User: What is the target, and where does the binder sit?

Model: The target is the flagellar rod protein FlaI from Pseudoalteromonas, possibly just one domain of it. The site is a largely hydrophobic surface formed by its helices, with polar and charged residues alongside.

User: The binder is an 85-residue minibinder, and these are the starting sequences.

Target: MSGELDKLADYLEDLEAHCVAGELDKAETTLSKLDVSLRSIFSNTALNLSEQQVQYLQNCYTNIVDLNAKLQMQKADVTSQLSKHMGNQKKINAYKSI

Binder: MSELSEEEIKRRASQQKILDAALYLLIERIIELSGDEEEIEELLEESGENVSKAAMAAQYKLMIKKIKDPEIKKRAKEKYKKYAQ

Modelled complex:
């Protein structure tokens, strides 16, 4: 059990690093390994997962949410500046097409 | 000045899909293993603004299927409708 959770932590760290670096092929490979790891944890019906191990999974979830927010803030910042300029052009073009 | 290229926009969308998939894999196991359904509801409510609408809809749909508490299930159905628009 603890060895499987250690592998999970490694895969999540790799996933974060690959996403930040833009290495999407590696990120998808890591996602597949994460899927296998998570299925292995669930399919072992002899294991008694503690509340602490469930809390660990919730923390992993929150860490990915925070990464997603960080990446969206970077995307939104650039997109917001471009959208102000492109938004005006889009409105003008829409009027023209009527 | 450099504009966001179509390739960069697609790359960032792919990053988001990968993270959304990771969240779905994690929440699926959390729902199946947790005995505290209110903690799951709080986790999703606190996460909603930082996760894509499609990912939140998928997660609430999974909650509706698996959660036993009828009040939590009812609220999850309302949240699903909000995000599935």
């Amino acid at each position: 059990m603890s060895g499987e959770l250690d592998k999970l932590a490694d895969y999540l760290e790799d996933l974060e690093a690959h996403c930040v670096a833009g290495e999407l092929d590696k990120a998808e490979t890591t996602l597949s390994k994460l899927d296998v790891s998570l299925r292995s944890i669930f399919s072992n019906t002899a294991l008694n997962l503690s509340e602490q191990q469930v809390q660990y999974l919730q923390n992993c979830y929150t860490n990915i949410v925070d990464l997603n927010a960080k990446l969206q803030m970077q995307k939104a910042d650039v997109t917001s500046q471009l959208s102000k300029h492109m938004g005006n052009q889009k409105k003008i073009n829409a009027y023209k097409s009527i | 000045m450099s504009e966001l290229s179509e390739e960069e926009i697609k790359r960032r969308a792919s990053q988001q899909k990968i993270l959304d998939a990771a969240l779905y894999l994690l929440i699926e196991r959390i729902i199946e293993l947790s005995g505290d359904e209110e903690e799951i509801e709080e986790l999703l409510e606190e996460s909603g603004e930082n996760v894509s609408k499609a990912a939140m809809a998928a997660q609430y749909k999974l909650m509706i299927k698996k959660i036993k508490d009828p009040e939590i299930k009812k609220r999850a159905k309302e949240k699903y409708k909000k995000y599935a628009q």

Model: All structures and binding effects here are model predictions, and experiments could show something different. Each step is compared with the template, the best design so far. Edited residues belong to the binder, and the residues they touch belong to the target.

User: What happens with alanine 22 to tyrosine and glutamate 32 to arginine?

Model: Ala22 grazes Leu15, Leu31, Leu34 and Ile64, while Glu32 rests on Phe42. The pair is computed to be strongly unfavorable, leaving no reliable binding arrangement. Tyrosine may be too large for that enclosed spot, though arginine could also contribute.

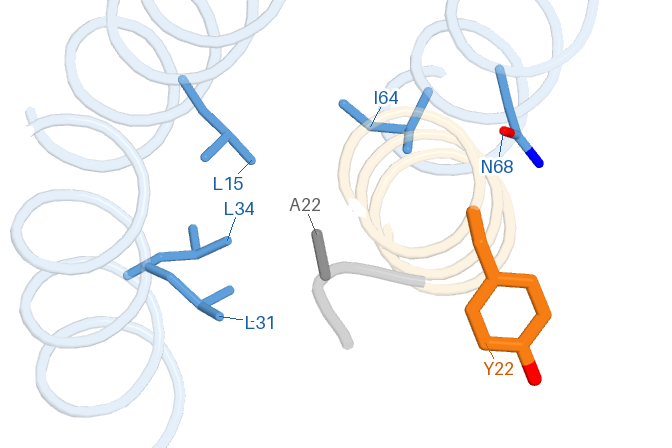
Alanine 22 to tyrosine, overlaid on the template's pose, with the old side chain gray, the new one orange, and target Leu15, Leu31, Leu34 and Ile64 blue. The close-ups each come from a single predicted structure, whose polar contacts are dashed; the text goes by what most predictions agree on, which may be fewer bonds.

User: And leucine 23 to methionine with glutamine 59 to isoleucine?

Model: Leu23 lies against Tyr61, Ile64 and Val65, and Gln59 hydrogen-bonds to Tyr61. This step is computed to be very unfavorable, and the binder's placement becomes uncertain. Both edits may disturb the fit around Tyr61, since isoleucine cannot supply that hydrogen bond and methionine changes the packing.

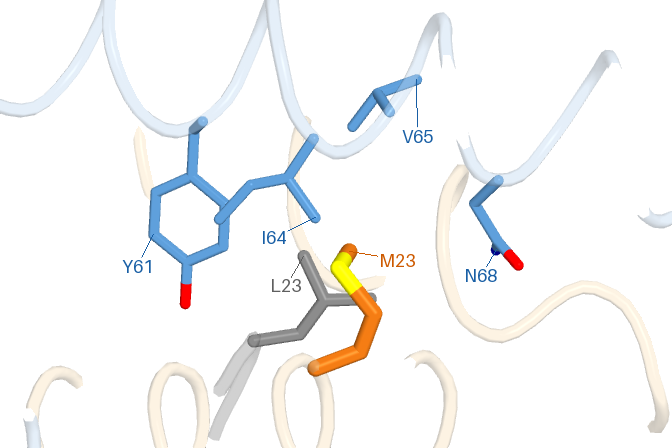
Leucine 23 to methionine, with target Tyr61, Ile64 and Val65.

User: What about leucine 4 to aspartate and serine 14 to arginine?

Model: Leu4 touches Val78, and Ser14 just brushes Leu24. The change is computed to be strongly favorable, so both edits enter the template. Asp4 has no lasting contact, but Arg14 lies against Leu24 and forms salt bridges with Asp25 and Glu28. Binder Gln16 also gains a hydrogen bond to Gln72. Charge pairing probably drives the gain, though neither edit is tested alone.

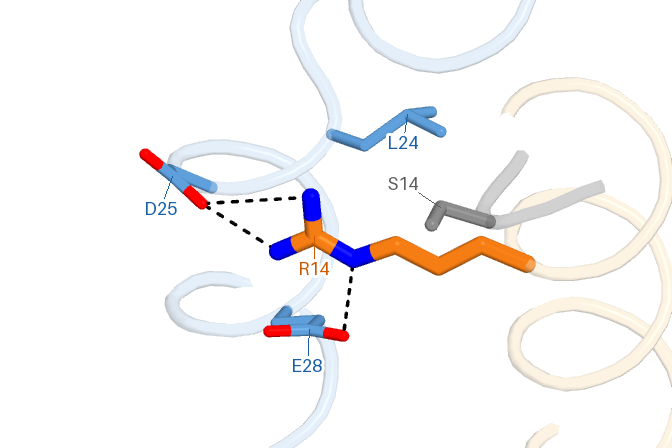
Serine 14 to arginine, with target Leu24, Asp25 and Glu28.

User: How do serine 2 to isoleucine and leucine 23 to tryptophan fare?

Model: Ser2 has no regular partner, whereas Leu23 meets Tyr61, Ile64 and Val65. Together the edits are computed to be highly unfavorable, with no dependable complex. Since methionine at 23 also accompanies a large loss, this spot may need leucine's particular shape.

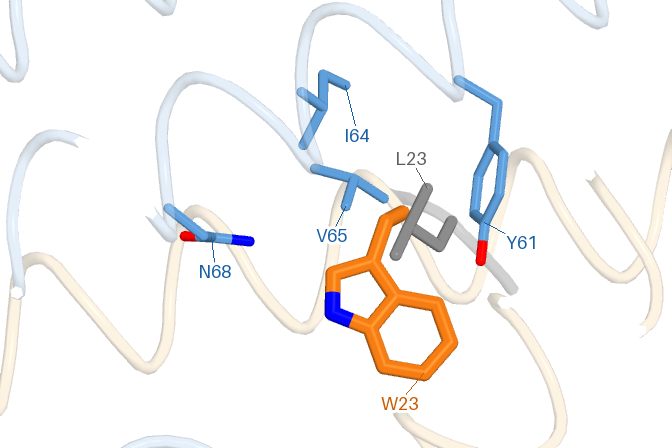
Leucine 23 to tryptophan, with target Tyr61, Ile64 and Val65.

User: And glutamine 15 to isoleucine with leucine 44 to tyrosine?

Model: Gln15 hydrogen-bonds to the Cys19 backbone and touches Leu24 and Leu71; Leu44 hardly reaches Tyr61. The result is computed to be strongly unfavorable, without a trustworthy pose. Position 15 may prefer a long polar side chain, or tyrosine may crowd the binder's second helix.

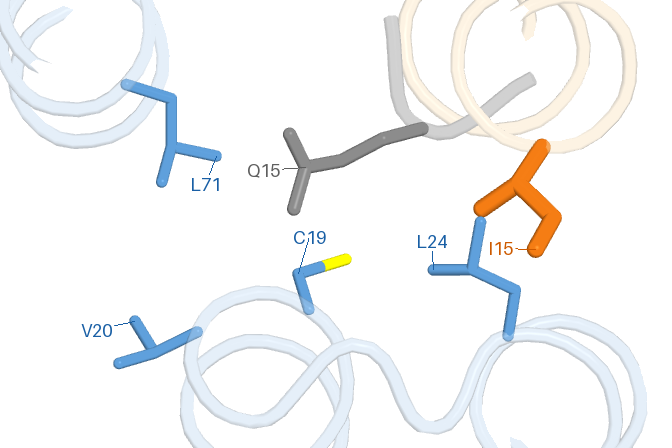
Glutamine 15 to isoleucine, overlaid on the template's pose, with target Cys19, Leu24 and Leu71.

User: What of arginine 11 to lysine and arginine 12 to isoleucine?

Model: Arg11 leans on Leu24, and Arg12 skims Leu71, Gln74 and Val78. The effect is computed to be neutral, so the template stays. Lys11 shifts to Gly22, while Ile12 settles against Leu71, Gln74 and Lys75. These peripheral contacts seem to matter little.

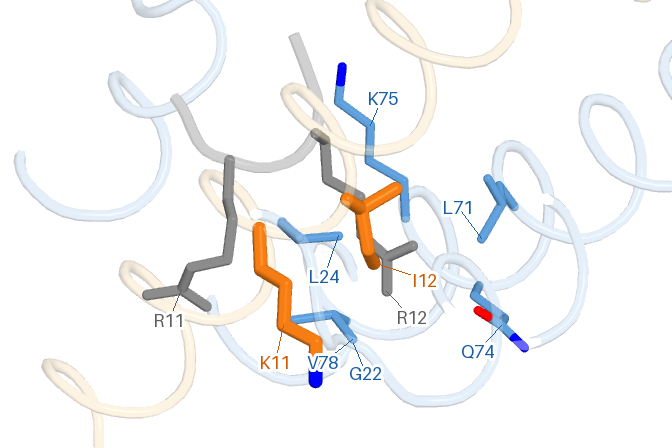
Arginine 11 to lysine and arginine 12 to isoleucine, with target Gly22, Leu24, Leu71 and Lys75.

User: What about leucine 26 to phenylalanine and leucine 33 to alanine?

Model: Leu26 contacts Leu38, Cys60 and Tyr61, while Leu33 touches Phe42 and Leu49. This pair is computed to be favorable and joins the template. Phe26 keeps the old partners and adds Leu12, Leu34, Leu57 and Ile64, while Ala33 retains only Phe42. The ring probably fills a hydrophobic pocket that leucine leaves partly empty.

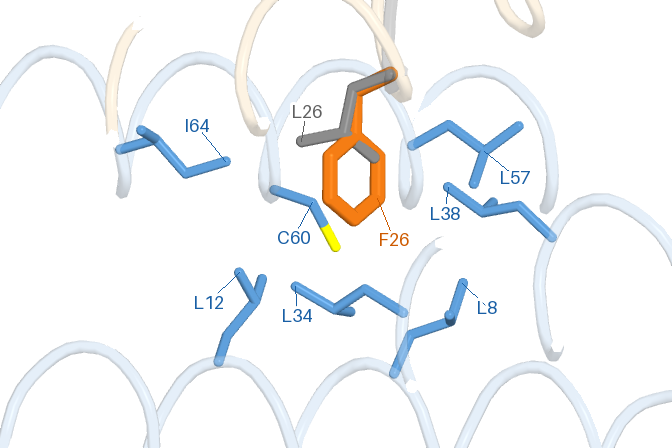
Leucine 26 to phenylalanine, with target Leu12, Leu34, Leu38, Leu57 and Ile64.

User: And glutamate 8 to leucine with leucine 43 to threonine?

Model: Glu8 sits against Val78, and Leu43 against Gln58 and Tyr61. The step is computed to be very unfavorable, and no credible arrangement emerges. Threonine, shorter and more polar, may cover Tyr61 poorly, although either edit could be responsible.

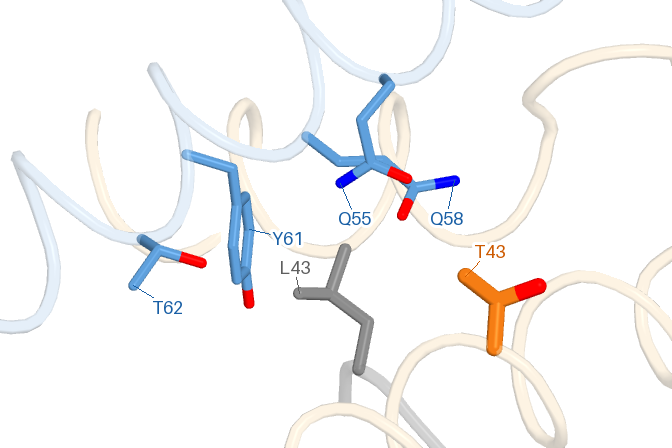
Leucine 43 to threonine, overlaid on the template's pose, with target Gln58 and Tyr61.

User: How about leucine 19 to methionine and arginine 29 to lysine?

Model: Leu19 touches Leu67 and Asn68. Arg29 lies on Leu38 and Phe42, near the like-charged Arg39. These swaps are computed to make little difference. Met19 additionally reaches Leu15 and Leu71, and Lys29 keeps both packing partners. Each preserves the original chemistry, which may explain the tolerance.

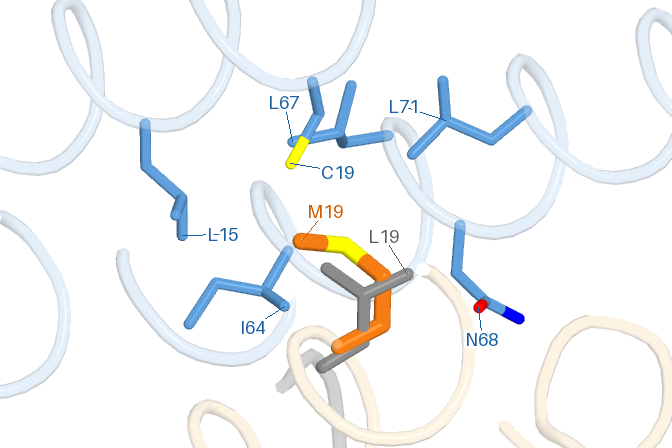
Leucine 19 to methionine, with target Leu15, Leu67, Asn68 and Leu71.

User: And glutamate 7 to lysine with glutamine 15 to arginine?

Model: Glu7 has no consistent contact, while Gln15 bonds to the Cys19 backbone and touches Leu24 and Leu71. The outcome is computed to be neutral. Lys7 remains free, and Arg15 keeps the bond and the packing, apparently serving as well as glutamine.

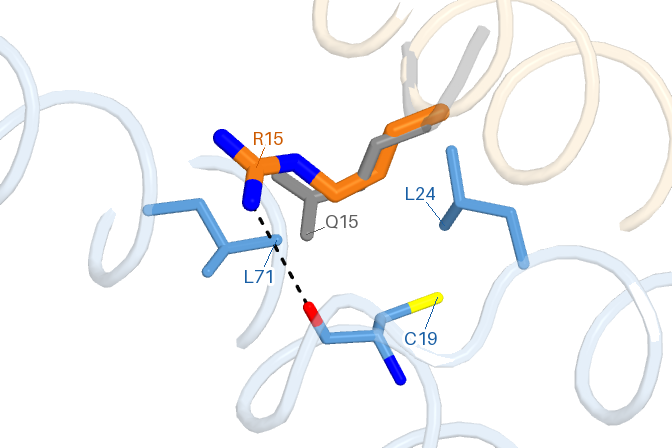
Glutamine 15 to arginine, with target Cys19, Leu24 and Leu71.

User: What happens with arginine 14 to alanine and isoleucine 30 to asparagine?

Model: Arg14 pairs with Asp25 and Glu28, and Ile30 rests on Leu57 and Gln58. Replacing both is computed to be strongly unfavorable, leaving the pose unresolved. Alanine cannot form salt bridges and asparagine is a poor partner for Leu57, so both may contribute.

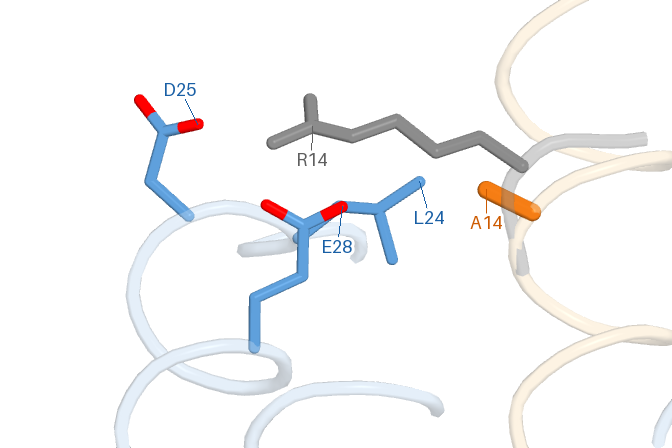
Arginine 14 to alanine, overlaid on the template's pose, with target Leu24, Asp25 and Glu28.

User: And arginine 12 to alanine with alanine 33 to phenylalanine?

Model: Arg12 now touches Lys75, and Ala33 touches Phe42. The pair is computed to be roughly neutral. Ala12 still meets Lys75, and Phe33 adds Leu49. Size seems unimportant at these edges.

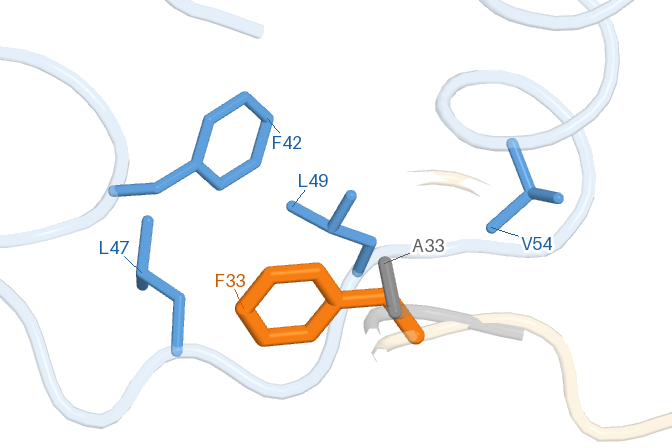
Alanine 33 to phenylalanine, with target Phe42 and Leu49.

User: What about arginine 12 to leucine and arginine 14 to serine?

Model: Arg12 lies by Lys75, while Arg14 covers Leu24 and bridges to Asp25 and Glu28. This is computed to be highly unfavorable, with no convincing complex. Because position 12 accepts isoleucine and alanine, losing Arg14 is the likelier cause.

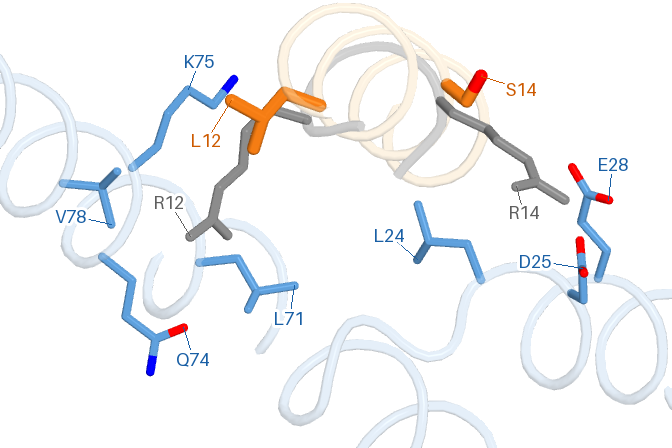
Arginine 12 to leucine and arginine 14 to serine, overlaid on the template's pose, with target Asp25, Glu28 and Lys75.

User: And leucine 19 to arginine with alanine 21 to serine?

Model: Leu19 meets Leu67 and Asn68, and Ala21 meets Leu31. The combination is computed to be unfavorable. Arg19 adds Leu71 and a hydrogen bond to Asn68, and Ser21 keeps Leu31. However, binder Gln16 loses its bond to Asn68, and binder Ala22 and Leu43 lose contacts. Polar groups may sit badly among these leucines.

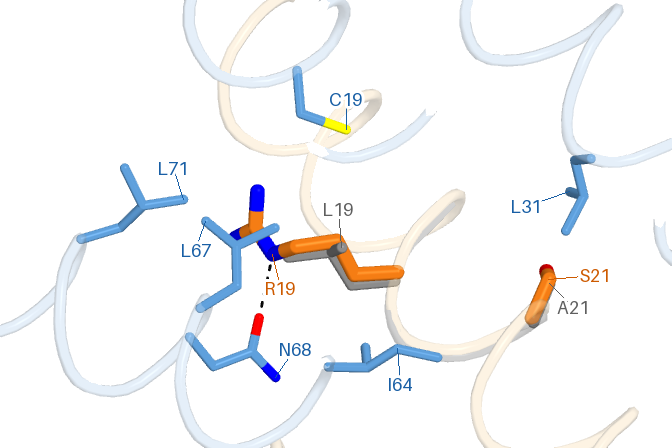
Leucine 19 to arginine and alanine 21 to serine, with target Leu31, Leu67, Asn68 and Leu71.

User: How do phenylalanine 26 to histidine and leucine 43 to phenylalanine fare?

Model: Phe26 fills the hydrophobic pocket, and Leu43 touches Gln58 and Tyr61. These edits are computed to be unfavorable. His26 reaches only Leu38, Tyr61 and Ile64. Phe43 keeps its partners, but binder Ser47 and Asn50 lose theirs. A smaller, polar ring probably suits the pocket less well, though Phe43 may share the blame.

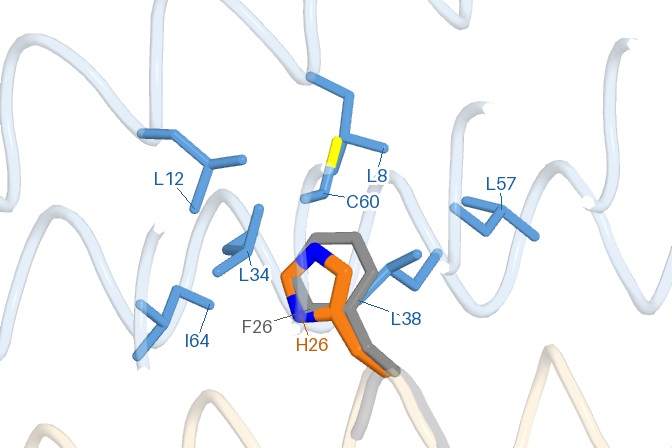
Phenylalanine 26 to histidine, with target Leu12, Leu34, Leu38, Leu57 and Ile64.

User: And glutamine 15 to arginine with arginine 29 to leucine?

Model: Gln15 bonds to the Cys19 backbone, and Arg29 touches Leu38 and Phe42 near Arg39. The net effect is computed to be neutral. Arg15 keeps the packing without the hydrogen bond, and Leu29 meets Ile41, Phe42 and Leu57. Removing the like charge brings no evident gain.

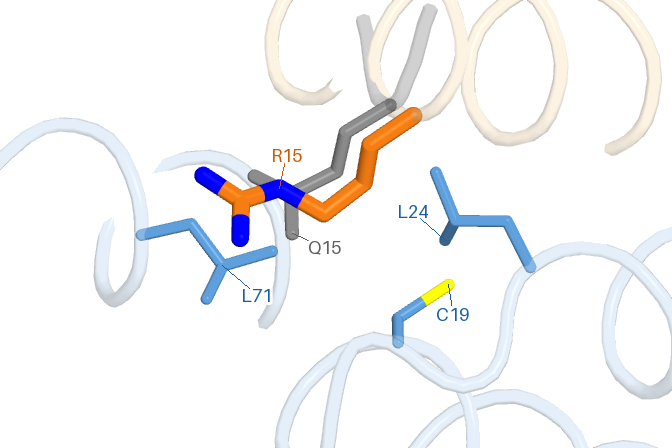
Glutamine 15 to arginine, with target Cys19, Leu24 and Leu71.

User: What if glutamine 15 to arginine comes with alanine 21 to glycine?

Model: Gln15 has its Cys19 bond, and Ala21 rests on Leu31. Little change is computed. Arg15 again touches Cys19, Leu24 and Leu71 without that bond, while Gly21 scarcely reaches Leu31. Neither the bond nor the methyl group appears essential.

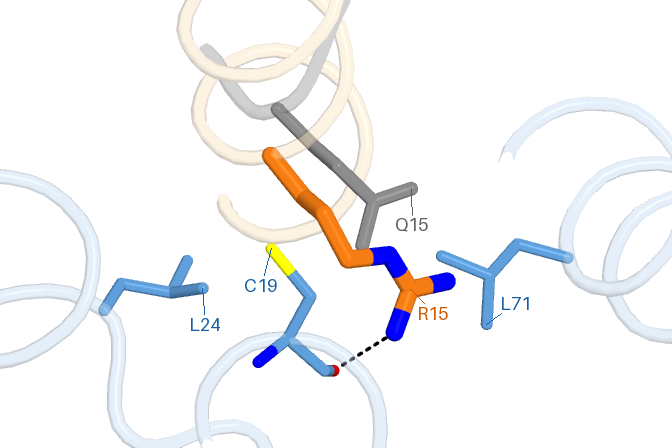
Glutamine 15 to arginine, with target Cys19, Leu24 and Leu71.

User: And phenylalanine 26 to isoleucine with arginine 29 to tyrosine?

Model: Phe26 reaches into the pocket, and Arg29 lies on Leu38 and Phe42. The step is computed to be unfavorable. Tyr29 keeps both partners, but Ile26 retains only Cys60 and Tyr61. An underfilled pocket is the likely reason.

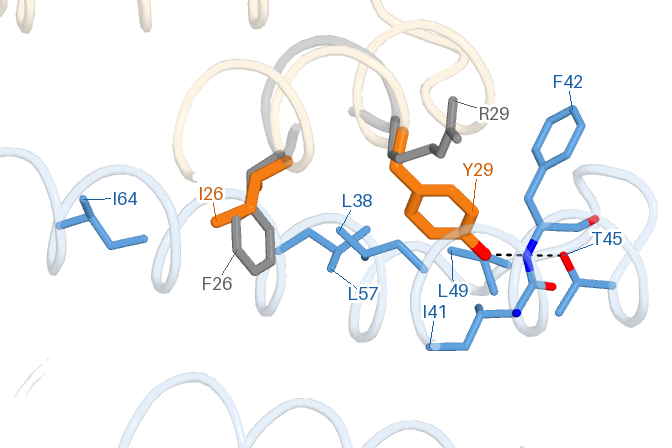
Phenylalanine 26 to isoleucine and arginine 29 to tyrosine, with target Leu38, Phe42, Leu57 and Ile64.

User: What about leucine 25 to alanine and methionine 56 to leucine?

Model: Leu25 contacts Leu34 and Asp35, while Met56 grazes Tyr61. The pair is computed to be strongly unfavorable, with no reliable placement. Alanine may leave a gap beside the pocket, or Leu56 may disturb the binder's own packing.

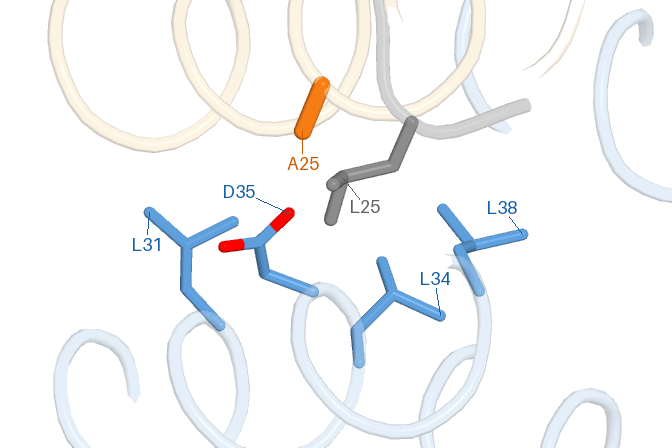
Leucine 25 to alanine, overlaid on the template's pose, with target Leu31, Leu34, Asp35 and Leu38.

User: Which design is best overall?

Model: It is the template carrying leucine 4 to aspartate, serine 14 to arginine, leucine 26 to phenylalanine and leucine 33 to alanine. It is computed to be far more favorable than the start, with a confidently predicted interface.

Final binder: MSEDSEEEIKRRARQQKILDAALYLFIERIIEASGDEEEIEELLEESGENVSKAAMAAQYKLMIKKIKDPEIKKRAKEKYKKYAQ

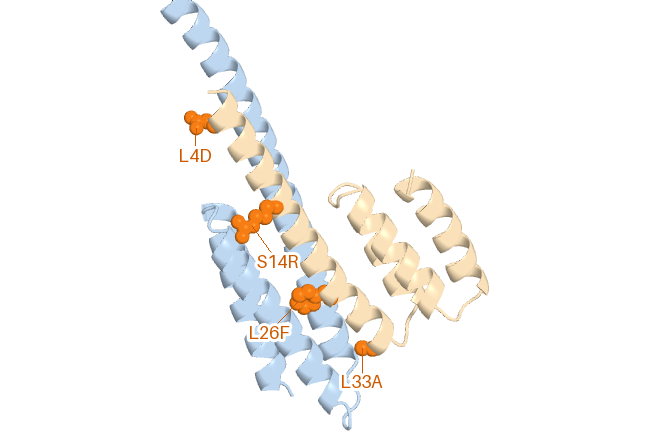
The final complex, with the target pale blue, the binder pale orange and the changed side chains as orange spheres.

User: So what does this target want from a binder?

Model: The predictions favor a helix with two anchors: arginine at 14 facing target Asp25 and Glu28, and phenylalanine at 26 in the pocket lined by target Leu12, Leu34, Leu38, Leu57 and Ile64. Supporting them are hydrophobic side chains at binder positions 19, 23, 25, 30 and 43, a small one at 22, glutamine or arginine at 15, and Gln59 bonding to target Tyr61. Binder positions 11, 12, 29 and 33 look permissive.

The predictions argue against removing Arg14, shrinking Phe26, adding bulk at 22 or 23, and putting polar groups on the hydrophobic face. Since every step pairs two edits, these single-position preferences remain inferences.